Side-chain choices for a nanobody against a Paenibacillaceae transcriptional regulator

The starting design is a nanobody (VHH) that sits across a helical face of a transcriptional regulator from Paenibacillaceae, with CDR3 reaching between a loop and the target's N-terminal strand. All structures and outcomes here are computed, not measured.

Target sequence: MTVILKPGVLDNLRNDMKMNDQEFSEFIGVSRSQLWRAKLPAVDKRFSLGKDFIAKVLAAFPNRTFEDIFFLDKVSHVCDKEISA

Starting nanobody: QVQLVETGGGLVQPGGSLRLSCAASGFDVSDNLIGWARQVPGKGLEWVSYIYLGGQIYYQDSVKGRFTISRDNAKSTVYLQMNSLKPEDTAVYYCATLYDDEDYGIARVSWGQGTQVTVSS

The predicted pose of the binder on its target:
């Protein structure tokens, strides 16, 4: 199983706080690059969403739960396998 | 090598209590998101409760006020005290932590073997 972002949730939080991407990444404590990679589709080879990112997002939003922001994907739907078939 | 071993499951009547224990090894429990997930029959996995790096604690709404998570860093052990148990709490409970897949930079879940909790008359 892999962890992915729920579509649109982080962008909504950023917009509610009236921040741009740089301000938002600094607020969370991640790089802009990491924030951008975490929003990519899981099939994108540039996708990256690690445990440190998860911990920092949850710490930045203590009134939000893991399931409010993130989603456990049973199969990442490794599109490489489906594409390769 | 990450290892998680759950104990404390069993059969209990509605309104009863159980205390789950998770013995962790191969990583620092204080440096990871660690907690409890459950597999309810016919449903997917869901987080029940967990502790962040900063010591912040999450509870799923359905268990707030009834369940208490705690961590003993010296014993590398995480506990789940479950009070006022209901039939809908029936599930296999897994101790769980995240680890990064170094090849892909992707968070994955490491699980214990699970412990069955059954709440029934």
């Amino acid at each position: 199983m892999t962890v992915i972002l729920k579509p649109g949730v982080l962008d909504n939080l950023r917009n509610d706080m009236k921040m741009n991407d740089q301000e938002f990444s600094e607020f969370i404590g991640v790089s802009r690059s990491q924030l951008w990679r975490a929003k990519l589709p899981a099939v994108d080879k540039r996708f990256s969403l690690g445990k440190d990112f998860i911990a920092k997002v949850l710490a930045a939003f203590p009134n939000r739960t893991f399931e409010d922001i993130f989603f456990l994907d049973k199969v990442s739907h490794v599109c490489d396998k489906e594409i390769s078939a | 090598q990450v290892q998680l071993v759950e104990t404390g499951g069993g059969l209990v009547q509605p309104g009863g209590s159980l205390r789950l224990s998770c013995a962790a090894s191969g990583f620092d429990v204080s440096d990871n998101l660690i907690g409890w997930a459950r597999q309810v029959p016919g449903k997917g996995l869901e987080w029940v409760s967990y502790i962040y790096l900063g010591g912040q604690i999450y509870y799923q709404d359905s268990v707030k006020g009834r369940f208490t998570i705690s961590r003993d860093n010296a014993k590398s052990t995480v506990y789940l005290q479950m009070n006022s148990l209901k039939p809908e709490d029936t599930a296999v409970y897994y101790c769980a932590t995240l680890y990064d897949d170094e090849d892909y930079g992707i968070a994955r879940v490491s699980w214990g073997q699970g412990t069955q909790v059954t709440v029934s008359s």

Numbering is sequential along each chain, with no antibody scheme. In CDR3, Gly105 and Ala107 hydrogen-bond to the target's backbone, while Leu98 and Asp100 meet the start of a helix at target Lys51. CDR2 lies farther along that helix, over target Ala55, Leu58 and Ala59, and framework Trp47 rests on target Phe66 and Leu72. Each variant edits the parent, meaning the best nanobody so far.

Leu33→Ile + Gly105→Thr + Ala107→Val comes first. Leu33 grazes target Leu58, Gly105 hydrogen-bonds to target Ser48 and Leu49, and Ala107 pairs with the backbone of target Val3 and Leu49. The variant ranks lower and has no reliable pose. Branched side chains may crowd the backbone pairing, though no single edit can be blamed.

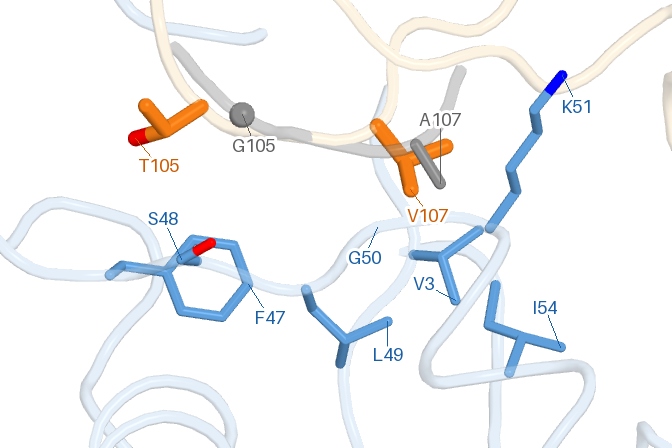
Ala107→Val and Gly105→Thr near target Val3, Ser48 and Leu49, with old side chains gray, new ones orange and target residues blue. In every panel, a dashed line is a polar contact in that particular model; a bond that most other predictions lack is treated as absent in the text.

In Leu33→Ile + Tyr50→Trp + Ile106→Leu, the outgoing Tyr50 touches target Phe66 and hydrogen-bonds to its backbone, while Ile106 lies against target Thr2 and Phe47. Predicted binding is reduced, and the placement is uncertain. Trading the tyrosine hydroxyl for a bigger ring could contribute.

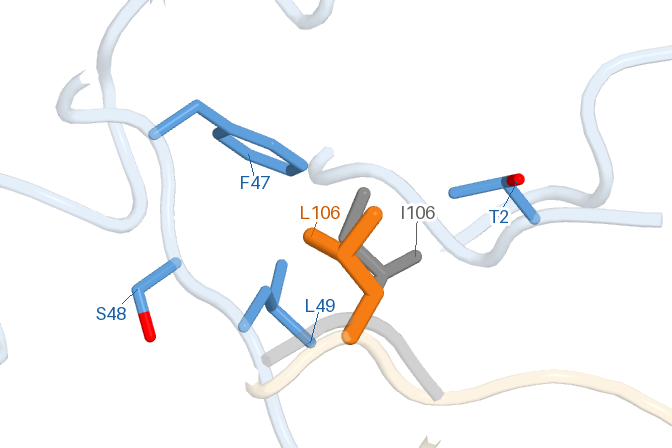
Ile106→Leu beside target Thr2 and Phe47.

Val29→Ile + Leu98→Pro + Ile106→Thr alters Val29, which has no lasting contact, Leu98, which rests on target Lys51 and Ile54, and again Ile106. This combination is predicted to bind more weakly, with no clear pose. Proline might distort the base of CDR3, and threonine offers less hydrophobic surface.

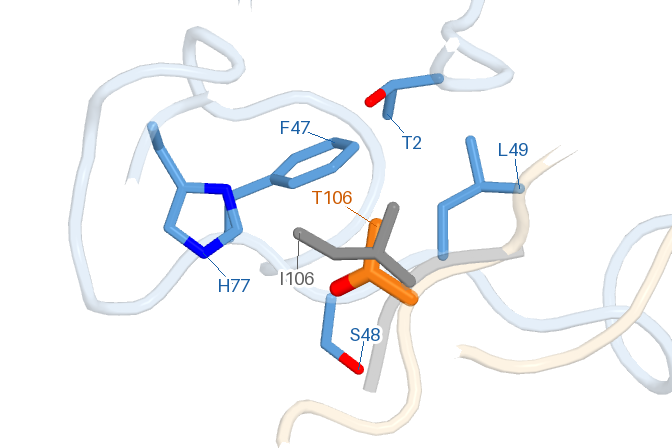
Ile106→Thr near target Thr2, Phe47 and His77.

Tyr58→Phe removes the hydroxyl from a ring lying against target Thr65. Predicted binding is unchanged, and the parent stays. The hydroxyl may be dispensable, but the new pose is too uncertain to confirm that.

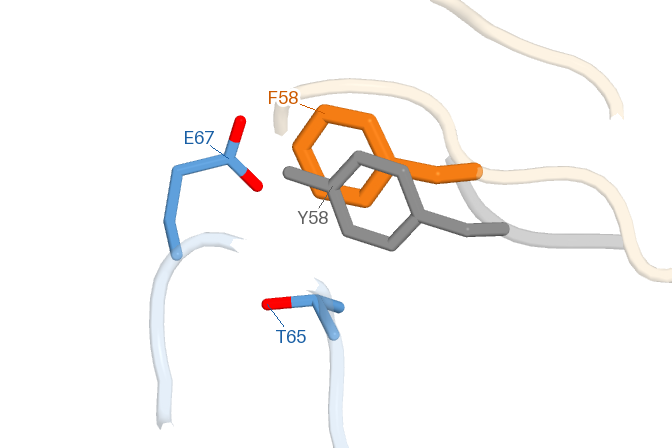
Tyr58→Phe beside target Thr65 and Glu67.

Next is Leu33→Ser + Leu53→Ile + Gln56→Leu. Leu53 sits on target Ala55, Leu33 and Gln56 brush target Leu58, and Gln56 also grazes target Pro62. Predicted affinity falls. Without a dependable pose, the contacts cannot explain why.

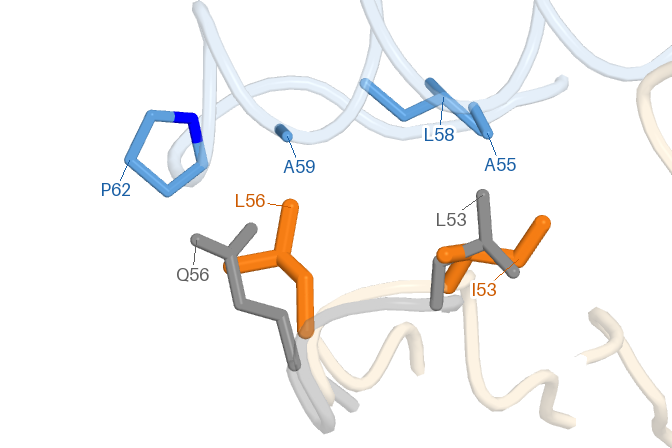
Gln56→Leu and Leu53→Ile overlaid on the parent's pose, near target Ala55, Leu58, Ala59 and Pro62.

Asp100→Leu replaces a residue that touches target Gly50 and Lys51 and hydrogen-bonds to the Lys51 backbone. The edit is predicted to diminish binding, and no convincing pose emerges. Aspartate suits the exposed backbone NH groups at the start of a helix, so the likely cost is a hydrogen bond that leucine's side chain cannot make.

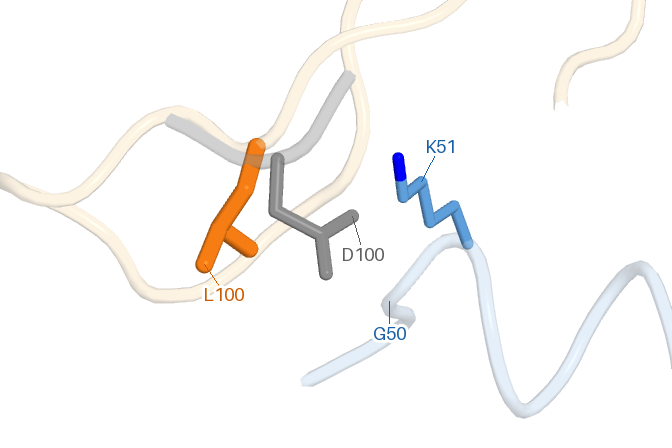
Asp100→Leu beside target Gly50 and Lys51.

Asn32→Trp + Leu98→Phe + Ile106→Tyr puts aromatic rings where Asn32 skims target Lys51, Leu98 meets target Lys51 and Ile54, and Ile106 meets target Thr2 and Phe47. It ranks below the parent and cannot be placed reliably. The combined bulk may be more than this surface accommodates.

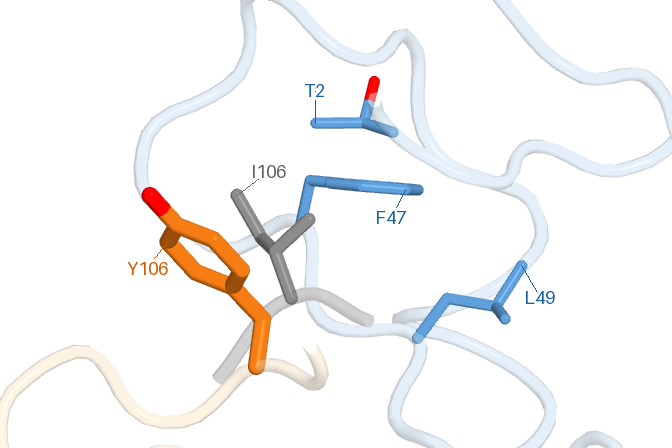
Ile106→Tyr overlaid on the parent's pose, near target Thr2, Phe47 and Leu49.

Tyr58→Phe + Ile106→Phe + Arg108→Tyr revisits the contacts with target Thr65 and Phe47 and also replaces Arg108, which just reaches target Met1 and Thr2. Predicted binding is reduced, with the pose unresolved. Since Tyr58→Phe alone is about neutral, suspicion falls on the CDR3 edits.

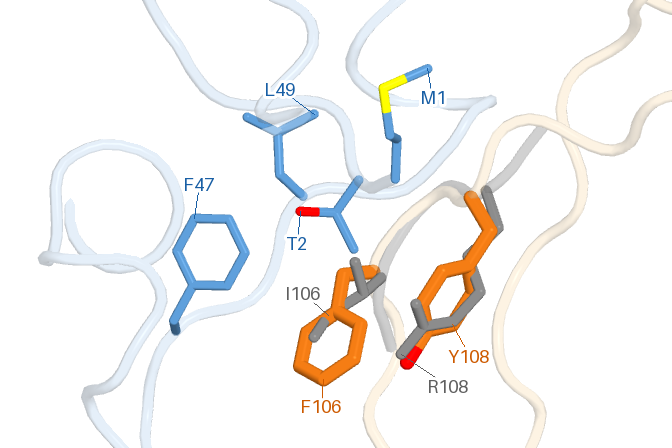
Ile106→Phe and Arg108→Tyr near target Met1, Thr2 and Phe47.

Tyr99→Asn changes a residue in glancing contact with target Lys51. The variant ranks about level with the parent and is not kept. Asn99 makes no consistent contact, and binder Ile106 loses its packing against target Thr2. The ring at 99 seems to contribute little.

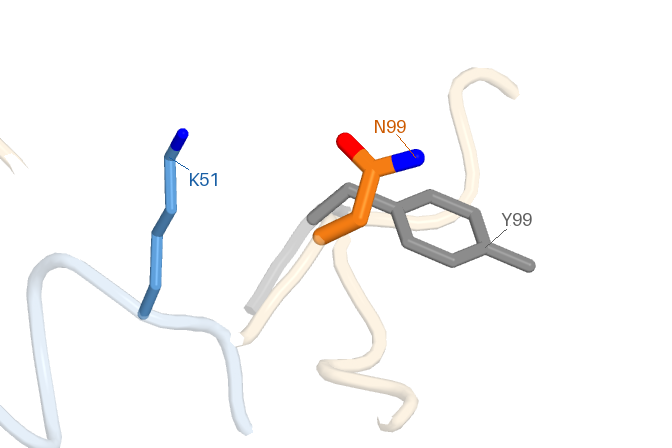
Tyr99→Asn near target Lys51.

Ala107→Leu enlarges a side chain tucked against target Val3 and Gly50. The variant is predicted to bind more weakly and lacks a trustworthy pose. Backbone hydrogen bonds hold Ala107 close to the target, probably leaving little room beyond a methyl group.

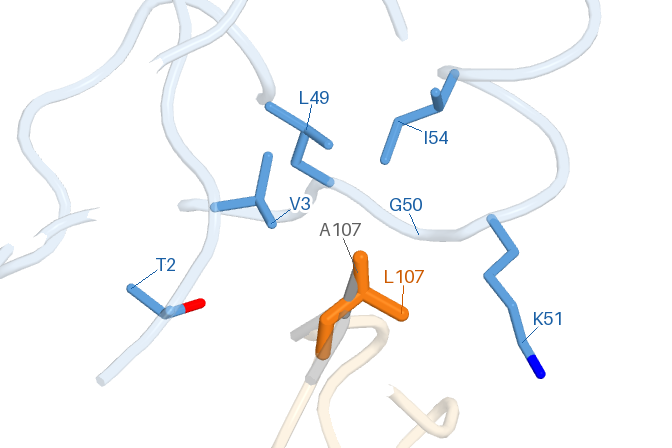
Ala107→Leu among target Val3, Leu49, Gly50 and Ile54.

Leu98→Ile + Ile106→Thr + Ala107→Leu changes residues that meet target Ile54, Phe47 and Val3, respectively. Predicted affinity falls, and the new contacts are uncertain. Ala107→Leu is unfavorable alone, so this says little about the other two edits.

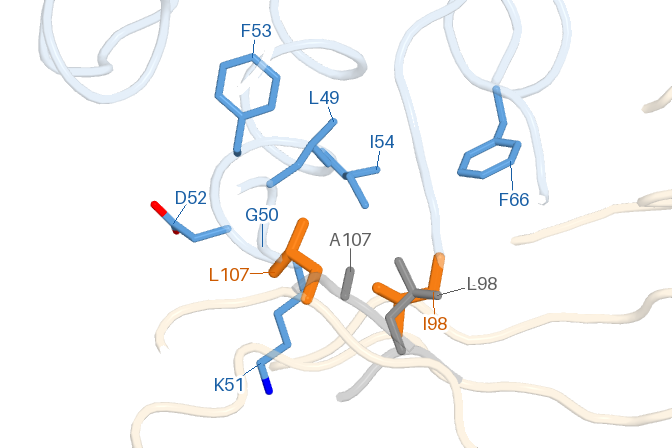
Ala107→Leu and Leu98→Ile overlaid on the parent's pose, near target Leu49, Gly50, Lys51 and Ile54.

In Leu33→Tyr + Tyr52→Glu + Tyr104→Arg, the main contact at stake is Tyr52 on target Leu58 and Ala59, since Leu33 and Tyr104 only brush target Leu58 and Phe47, respectively. The variant ranks lower, without a settled pose. A carboxylate plausibly suits that nonpolar patch poorly, although the edit is not tested alone.

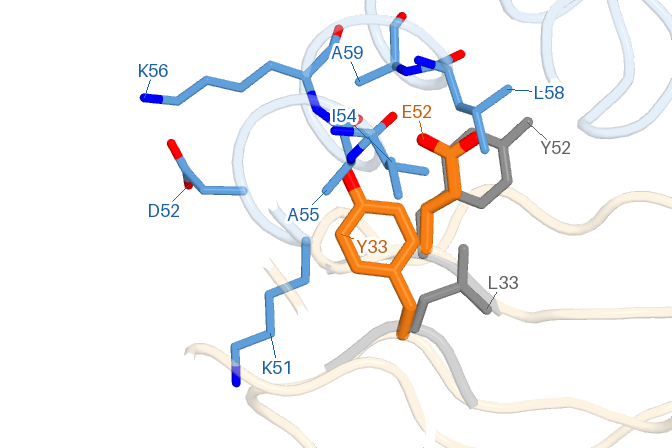
Tyr52→Glu and Leu33→Tyr overlaid on the parent's pose, near target Ala55, Leu58 and Ala59.

Tyr52→Leu swaps the same ring on target Leu58 and Ala59 for a smaller aliphatic side chain. This variant is predicted to bind far more tightly and replaces the starting design as the parent. Leu52 keeps both contacts, and binder Gln56 now rests on target Ala59. Leucine probably preserves the hydrophobic match while letting CDR2 fit the helix more closely.

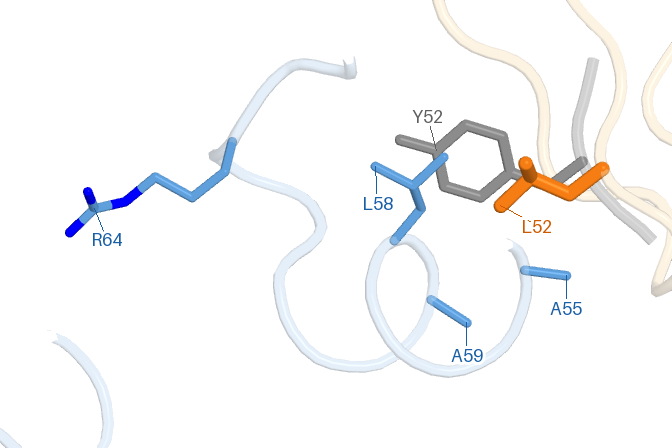
Tyr52→Leu near target Ala55, Leu58, Ala59 and Arg64.

Val29→Ile + Tyr58→Trp + Ile106→Val is made on that parent, where Val29 has no regular contact, Tyr58 meets target Thr65, and Ile106 touches target Thr2, Phe47 and His77. Predicted binding is improved, and all three edits carry forward. Ile29 still has no regular contact, Trp58 stays on target Thr65, and Val106 keeps target Thr2 and Phe47 but not His77. Binder Gly105 regains the backbone hydrogen bond to target Leu49 seen in the starting design. The smaller valine may let the loop settle, or the broader indole may pack better, but the edits cannot be separated.

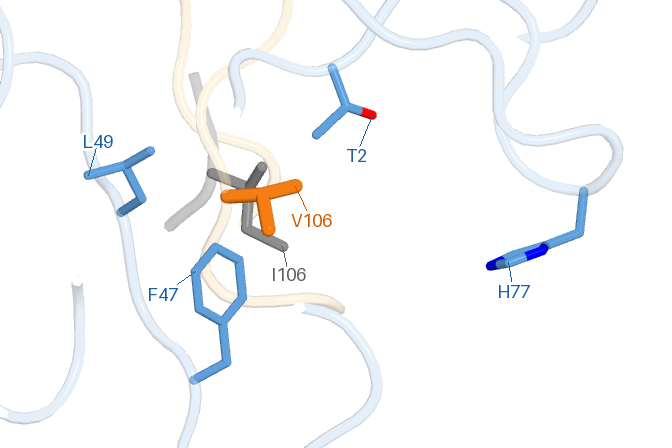
Ile106→Val near target Thr2, Phe47, Leu49 and His77.

Leu53→Pro changes a residue that now only skims target Asp52 and Ala55. The edit is predicted to boost binding and is kept. Pro53 and its neighbor Leu52 both sit against target Ala55, while binder Asp100 loses its packing with target Gly50. The compact proline ring may hold CDR2 in a shape that fits the helix.

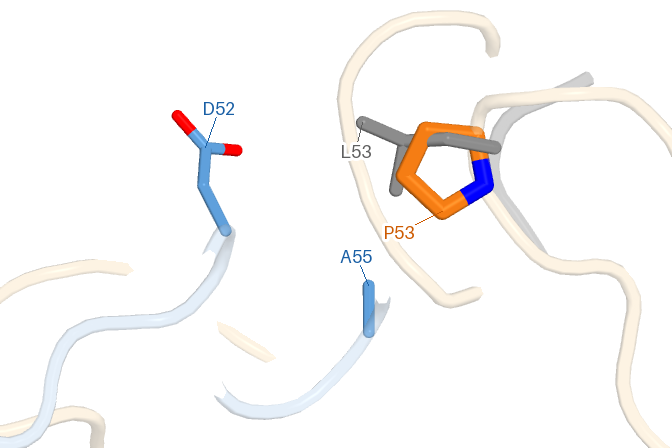
Leu53→Pro beside target Asp52 and Ala55.

Tyr50→Ala + Val106→Ile + Ala107→Gln involves both CDR2 and CDR3. In the parent, Tyr50 lies on target Leu58, Val106 on target Thr2 and Phe47, and the backbone-paired Ala107 on target Val3, Gly50 and Lys51. Predicted affinity falls sharply, and no reliable pose remains. Crowding by glutamine would fit the other results at 107, though losing the Tyr50 ring or restoring Ile106 may also matter.

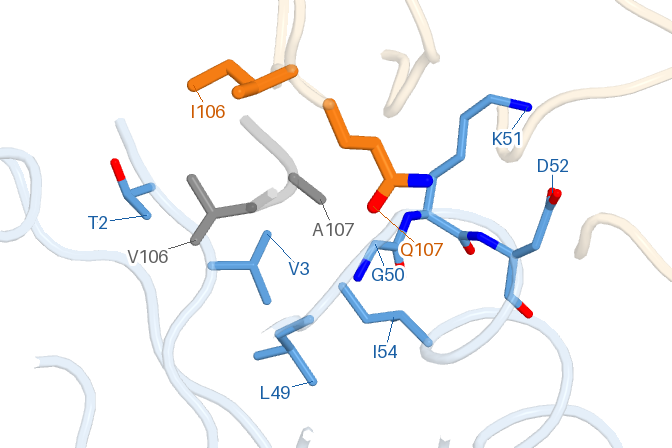
Ala107→Gln and Val106→Ile overlaid on the parent's pose, near target Thr2, Val3, Leu49, Gly50 and Lys51.

The best design overall carries Val29→Ile + Tyr52→Leu + Leu53→Pro + Tyr58→Trp + Ile106→Val. It ranks far higher than the start, and its interface is modelled with confidence.

Final nanobody: QVQLVETGGGLVQPGGSLRLSCAASGFDISDNLIGWARQVPGKGLEWVSYILPGGQIWYQDSVKGRFTISRDNAKSTVYLQMNSLKPEDTAVYYCATLYDDEDYGVARVSWGQGTQVTVSS

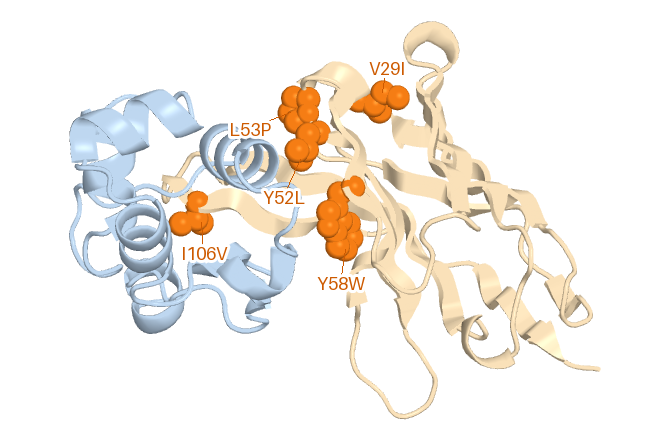
The whole final complex, with the target pale blue, the nanobody pale orange and side chains that differ from the start as orange spheres.

For this target, the predictions favor compact nonpolar side chains over its Ala55, Leu58 and Ala59. Leucine at binder position 52 and proline at 53 have the clearest support, since each helps as a single edit. Around them, the best design has aromatic rings at 47, 50 and 58, against target Phe66, Leu58 and Thr65, respectively.

In CDR3, the predictions favor preserving hydrogen bonds to the target's backbone. That means keeping binder Ala107 small and Asp100 available to target Lys51, since leucine at either position ranks lower. Gly105, Val106 and Leu98 complete this part of the modelled binder, but they are edited only in combinations. Avoid bulk at 107 above all and, more tentatively, charge at 52 and aromatic rings at 98 or 106.